Antibody Fv variants against a RovC-like DNA binding domain

The target sequence, from a Hyphomicrobiales T6SS transcription factor RovC-like DNA binding domain-containing protein: MNGSTGTDGTQSSTLRDEVPWSESLTSYDRQHFKIYLRILDACADNASEEEMAHRILGIDPSIEPVRAKKALRSHIDRANWMVTTGYKELFAG

The starting antibody Fv: VH: QVQLVQSGAEVKKPGSSVKVSCKASGYTFTDAAISWVRQAPGQGLEYLGLILPEFDYANYNEKFKGRVTITADKSTSTAYMELSSLRSEDTAVYYCARRPLHFDKGAPKKHVWGQGTMVTVSS VL: DVVMTQSPLSLPVTLGQPASISCRSSQSLSGGGRPGILYWFQQRPGQSPRRLIYKTSNRDSGVPDRFSGSGSGTDFTLKISRVEAEDVGVYYCMQQNFFSPTFGQGTKLEIK

Co-folded model of the target and the binder:
Amino acid sequence: MNGSTGTDGTQSSTLRDEVPWSESLTSYDRQHFKIYLRILDACADNASEEEMAHRILGIDPSIEPVRAKKALRSHIDRANWMVTTGYKELFAG
Amino acid sequence: QVQLVQSGAEVKKPGSSVKVSCKASGYTFTDAAISWVRQAPGQGLEYLGLILPEFDYANYNEKFKGRVTITADKSTSTAYMELSSLRSEDTAVYYCARRPLHFDKGAPKKHVWGQGTMVTVSS
Amino acid sequence: DVVMTQSPLSLPVTLGQPASISCRSSQSLSGGGRPGILYWFQQRPGQSPRRLIYKTSNRDSGVPDRFSGSGSGTDFTLKISRVEAEDVGVYYCMQQNFFSPTFGQGTKLEIK
Repeated sequence: MNGSTGTDGTQSSTLRDEVPWSESLTSYDRQHFKIYLRILDACADNASEEEMAHRILGIDPSIEPVRAKKALRSHIDRANWMVTTGYKELFAG
Repeated sequence: QVQLVQSGAEVKKPGSSVKVSCKASGYTFTDAAISWVRQAPGQGLEYLGLILPEFDYANYNEKFKGRVTITADKSTSTAYMELSSLRSEDTAVYYCARRPLHFDKGAPKKHVWGQGTMVTVSS
Repeated sequence: DVVMTQSPLSLPVTLGQPASISCRSSQSLSGGGRPGILYWFQQRPGQSPRRLIYKTSNRDSGVPDRFSGSGSGTDFTLKISRVEAEDVGVYYCMQQNFFSPTFGQGTKLEIK
């Protein structure tokens, strides 16, 4: 898994192309929680997948189109999991 | 001891704004969300929104049509709720409440409410 | 928005008798795209609210076992097996999804 550039105002921890998947909240989720929020906001605003991959993940789809698509899908899937499932663990009581 | 202390009562005219503060103590401020709830005299509880201070992320009840702004100042462990374009029906007690988050195994899981702030809107 | 509807809104009860409060959501809190967690709160006269029940049926610390919560989908119930004088107050259900929590209207419990 390669680390890529972080986004402005995010933590310095390494952004992965594939979210480390677990049925529970992970340290990656905590470190990149803002990424999930920005994805959810962008989806609500009908942003394009190319715009989201570039703006939110820092992956230029004109240069790395396959990587951008896979990385964005992985993070969208995790953000949606947070909405449907992970939020129960997130709100600890 | 976890504690939320709110600013004092306010009397406002229609059309103005109010900003209520909620100072947190007894825990690491970023370990929990702060939610805002109001209660009109003799009426039920109404949720306004919440903030996740670690992420500077706020979410709102759509009913308020962009009139509410919730912010936090991590350096003072204080959350704020600002309600604009006040009307008489905004007369209520405004509460903040702490919601624990589960990112830290040792974090307190206590759900605590502030004492409330009466806001009266009258001409 | 998920609308939470409580019944009854006023509940006079004889001391020592059971009480039951119903809460119904406008959409299922189970599964689907935006499920939600159900809570019950108690507000005694002159006090801030406090949480009684989280995740439908779990009592908060210090809540007597005469309080129980149940339900699923759209229908939820708070029961008090034997009402005591200290139980006077208003009871609220609340749903919490990832985005927008909402309260029921409240049920005022009084001793006859």

Binder residues carry the prefix HC (heavy chain) or LC (light chain), and residues without a prefix belong to the target. Numbering is sequential along each chain and follows no antibody scheme.

The site is mostly helical. At the start, CDR-H2 meets R30, F33 and L37, while CDR-H3 spans from F33 to L90 and F91. In CDR-L3, LC F98 lies against a hydrophobic patch formed by F33, L37, L40, M82, V83 and Y87, and CDR-L1 faces T84, Y87 and K88. Every structure and binding outcome described here is computed, not measured. Each trial modifies the parent sequence, meaning the best design up to that point.

Trial 1. LC R34P replaces a CDR-L1 arginine that has no lasting contact with the target. The prediction flags this variant as probably tighter than the parent sequence, and the mutation is carried forward. The proline rests against T85 and forms a backbone hydrogen bond to K88. The backbones of LC G31 and LC G32 now bond to K88 and T85, respectively, and LC I37 reaches F91, while LC P35 and LC G36 give up some contacts. Proline may stiffen this glycine-rich loop in a shape that suits the helix.

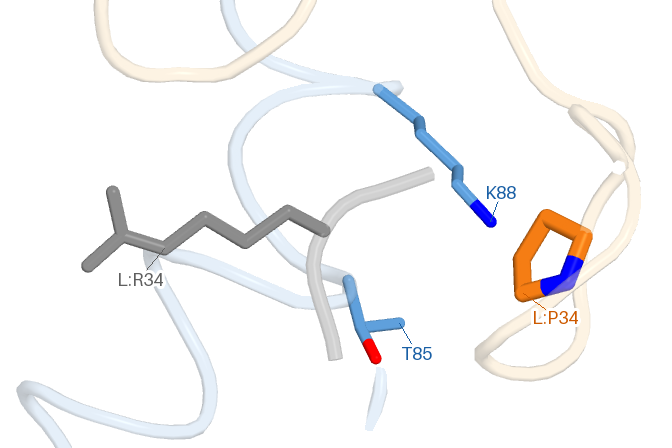
LC R34P near T85 and K88, with the old binder laid onto the new pose, the old side chain gray, the new one orange and target residues blue. The close-ups each come from a single predicted structure, whose polar contacts are dashed; a bond that most other predictions lack is treated as absent in the text.

Trial 2. LC I37L alters a CDR-L1 residue lying against Y87, K88 and F91. Relative to the parent sequence, which is retained, the predicted association is essentially unchanged. Leucine touches the same residues, suggesting that either aliphatic isomer fits.

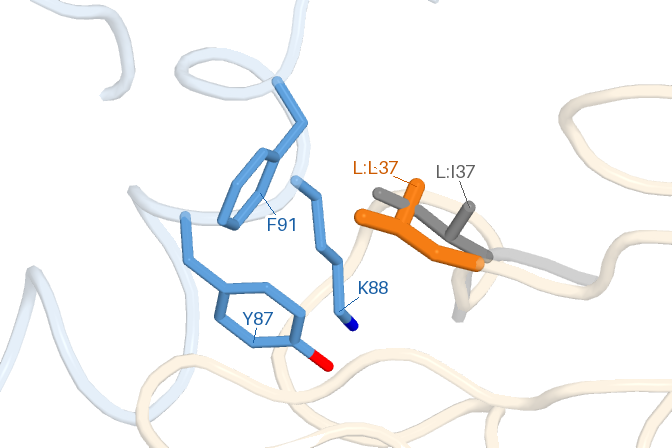
LC I37L beside Y87, K88 and F91.

Trial 3. LC G31A adds a methyl group to a CDR-L1 glycine whose backbone bonds to K88. No effect on affinity is expected, and the glycine stays. Alanine keeps the hydrogen bond, which requires no particular side chain.

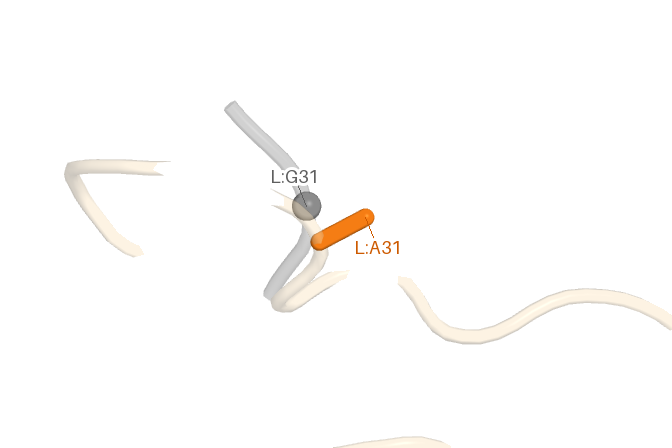
LC G31A, with no target residue close enough to draw.

Trial 4. LC I37Y puts an aromatic ring where isoleucine meets Y87, K88 and F91. If the binder acquires this mutation, the complex is predicted to be far less stable, so it is dropped. Tyrosine retains only K88, and LC P34 loses its contacts with T85 and K88. The ring is probably too bulky for the space and displaces the loop.

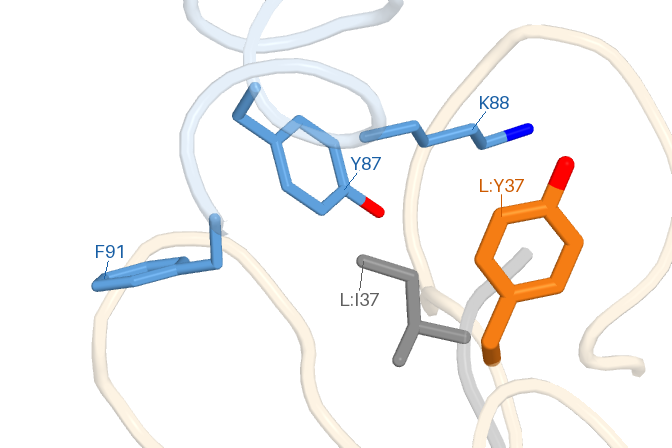
LC I37Y beside Y87, K88 and F91.

Trial 5. HC L52R places a charge at a CDR-H2 position that only grazes F33. For predicted binding, the mutation is very harmful, and leucine is kept. The variant cannot be placed reliably on the target, so its contacts are unknown. A long, charged side chain may be hard to accommodate beside the nonpolar F33.

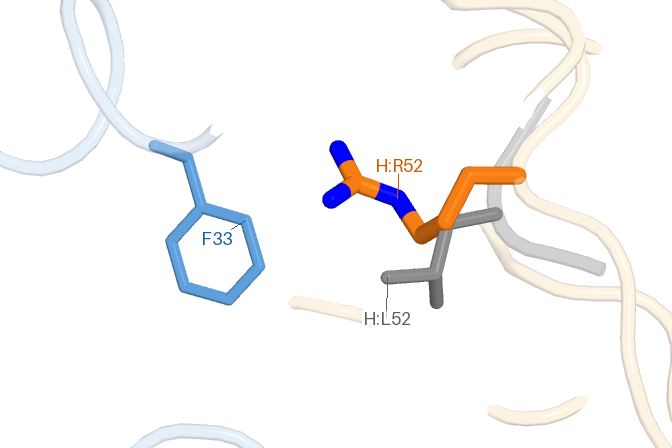
HC L52R near F33, with the variant laid onto the earlier design's pose.

Trial 6. HC H102N changes a CDR-H3 histidine that touches E89 and L90 and pairs with L90 backbone to backbone. Under this mutation, the modelled interface becomes neither stronger nor weaker, and the parent sequence stands. Asparagine preserves these contacts, touches A92 and bonds to the E89 backbone, while CDR-L1 loses contacts with T85. The gains and losses may cancel.

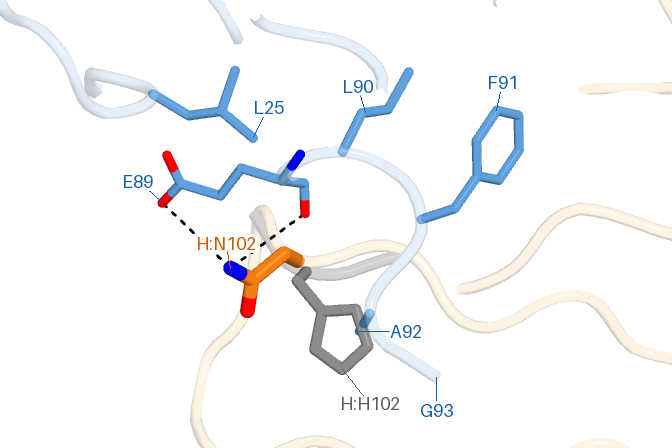
HC H102N among L25, E89, L90, F91, A92 and G93.

Trial 7. HC F55L removes a CDR-H2 ring that lies against F33 and K34. The prediction marks the variant as probably looser than the parent sequence, and it is set aside. Leucine touches both residues and adds a backbone hydrogen bond to K34, so the contacts alone do not explain the loss. A flat ring may cover this surface better.

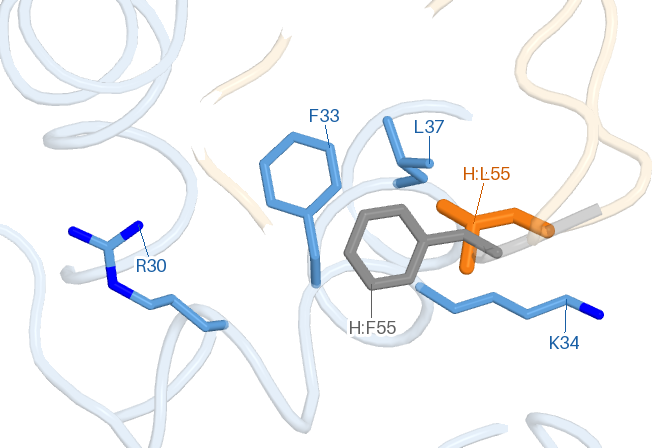
HC F55L beside R30, F33, K34 and L37.

Trial 8. HC D104L replaces a CDR-H3 aspartate in marginal contact with R30. Relative to the parent sequence, the computed association weakens greatly, and aspartate stays. Leucine makes no persistent target contact, and LC G32 loses its bond to T85. These small changes hardly account for the result. The negative charge may complement R30 or support the shape of the loop.

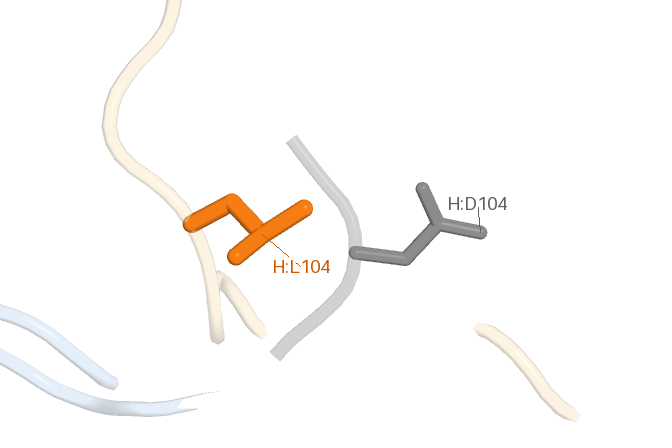
HC D104L, with the old binder laid onto the new pose and no target residue close enough to draw.

Trial 9. LC P34V exchanges the proline that touches T85 and bonds to K88. The expected effect on affinity is detrimental, so proline remains. Valine meets V83 instead, and the contacts that LC G31, LC G32 and LC I37 gained in trial 1 disappear. This reversal suggests that the position depends on proline's backbone constraint more than on hydrophobicity.

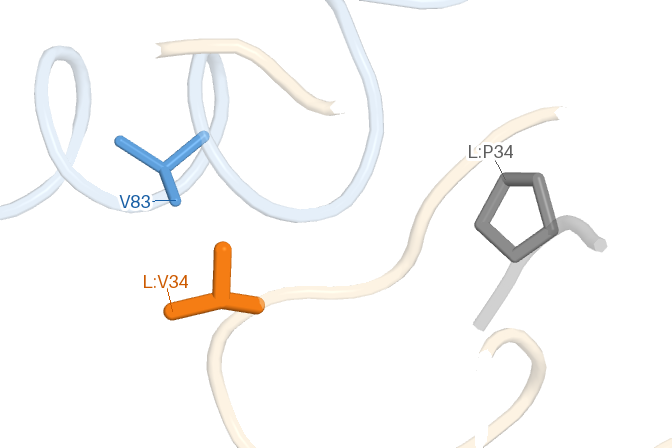
LC P34V near V83, with the old binder laid onto the new pose.

Trial 10. HC Y57M substitutes a flexible side chain for the CDR-H2 tyrosine resting on L37. With this mutation, the complex is expected to be less stable, and tyrosine is retained. Methionine reaches both K34 and L37, so lost contacts are not the explanation. The rigid ring may pack at a lower entropic cost.

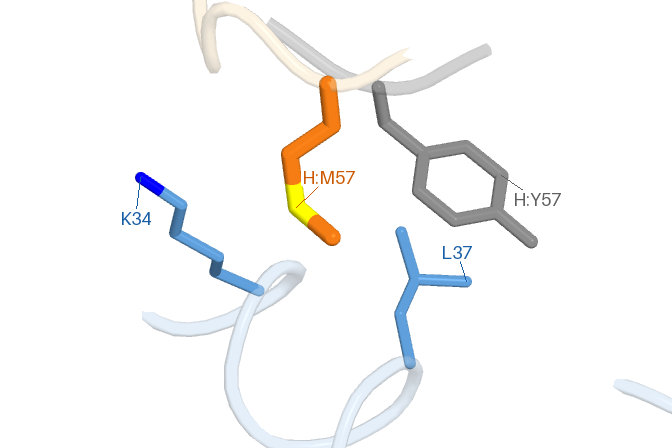
HC Y57M beside K34 and L37.

Trial 11. HC F55E introduces a carboxylate where phenylalanine meets F33 and K34. For binding, the mutation is predicted to be very harmful, and it is discarded. No dependable model of the complex emerges. Any attraction to K34 presumably fails to repay the loss of nonpolar packing against F33.

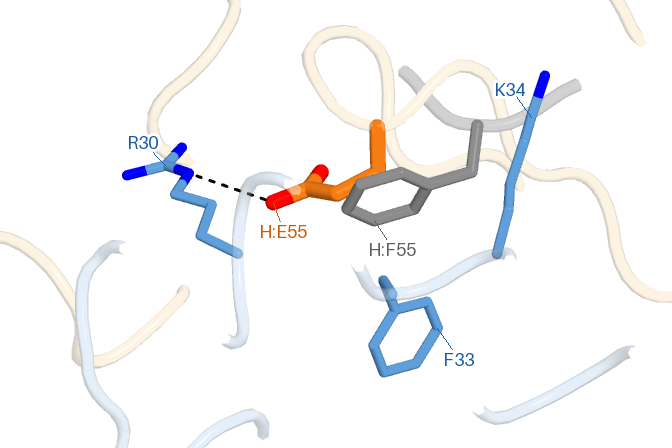
HC F55E near R30, F33 and K34.

Trial 12. HC F55Y adds a hydroxyl to the same ring against F33 and K34. Under this mutation, the modelled interface becomes stronger, and the variant becomes the parent sequence. Tyrosine stays on F33, hydrogen bonds to the R30 backbone and uses its own backbone to bond to K34. Leucine also makes the K34 bond, so the benefit more likely comes from keeping the ring while anchoring it to R30.

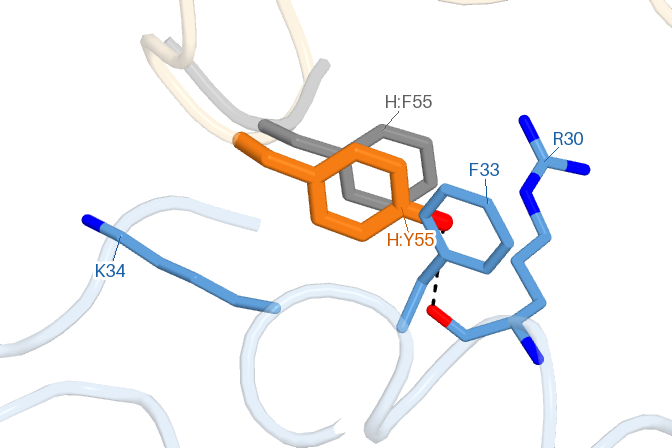
HC F55Y near R30, F33 and K34.

Trial 13. HC R99V and LC F99L together replace a CDR-H3 arginine touching F91 and a CDR-L3 phenylalanine touching V83. The pair is flagged as probably tighter than the parent sequence in the prediction, and both mutations are carried forward. Valine keeps the F91 contact, and leucine meets F91 in place of V83. Compact aliphatic groups may enclose that ring better, but neither mutation can be credited alone.

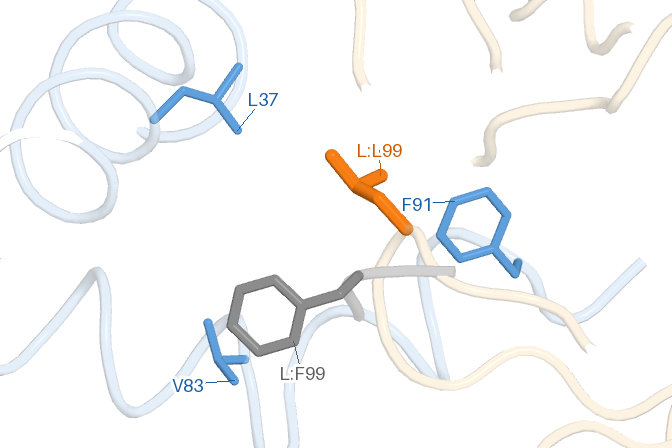
LC F99L among L37, V83 and F91.

Trial 14. HC L52I and HC D104R change the leucine now resting on F33 and the aspartate at the edge of R30. Relative to the parent sequence, the pair sharply weakens the predicted association, and neither is kept. Isoleucine only brushes F33 and L37, arginine scarcely meets R30, and LC L99 loses F91. Repulsion from R30 would be consistent with trial 8, although the altered branching at HC position 52 may also contribute.

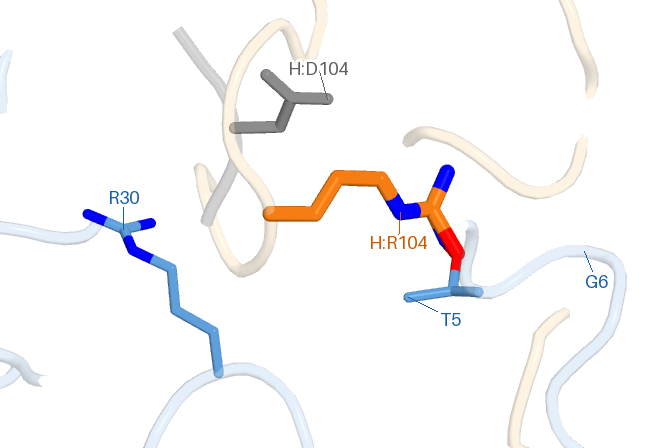
HC D104R near T5, G6 and R30, with the old binder laid onto the new pose.

Trial 15. HC F103D replaces the CDR-H3 ring seated among L25, D29, R30, F33 and L90. The expected effect on affinity is severely detrimental, and phenylalanine stays. Aspartate holds no stable target contact, probably because it is too short and polar to fill the space and brings a like charge near D29.

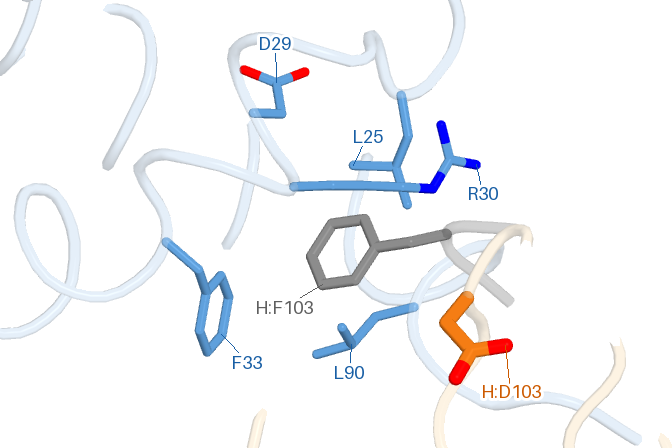
HC F103D among L25, D29, R30, F33 and L90.

The best design is that of trial 13, which carries LC R34P, LC F99L, HC F55Y and HC R99V and is predicted to bind far better than the starting Fv.

Its sequence: VH: QVQLVQSGAEVKKPGSSVKVSCKASGYTFTDAAISWVRQAPGQGLEYLGLILPEYDYANYNEKFKGRVTITADKSTSTAYMELSSLRSEDTAVYYCARVPLHFDKGAPKKHVWGQGTMVTVSS VL: DVVMTQSPLSLPVTLGQPASISCRSSQSLSGGGPPGILYWFQQRPGQSPRRLIYKTSNRDSGVPDRFSGSGSGTDFTLKISRVEAEDVGVYYCMQQNFLSPTFGQGTKLEIK

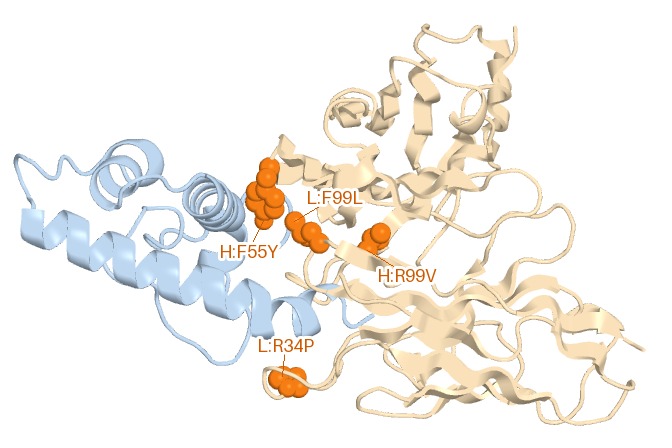
The final complex, with the target pale blue, the binder pale orange and side chains that differ from the start shown as orange spheres.

The predictions favor a binder that covers the nonpolar surface around F33, L37, L90 and F91. Aromatic rings are preferred at HC F103, HC Y55 and HC Y57, and in the final model the two tyrosines also hydrogen bond to the R30 backbone and D41, respectively. LC F98 and HC L101 contribute to this core, although neither is varied. Around F91, the aliphatic pair HC V99 and LC L99 is favored. CDR-L1 does best with LC P34, which appears to present the loop backbone to T85 and K88, and with isoleucine or leucine at LC position 37. Alanine at LC position 31 and asparagine at HC position 102 are tolerated.

The predictions also favor keeping HC L52 and HC D104 despite their sparse contacts. They disfavor a bulky ring at LC position 37, aliphatic or flexible replacements for the CDR-H2 rings, and charged side chains facing F33 from HC positions 52, 55 or 103.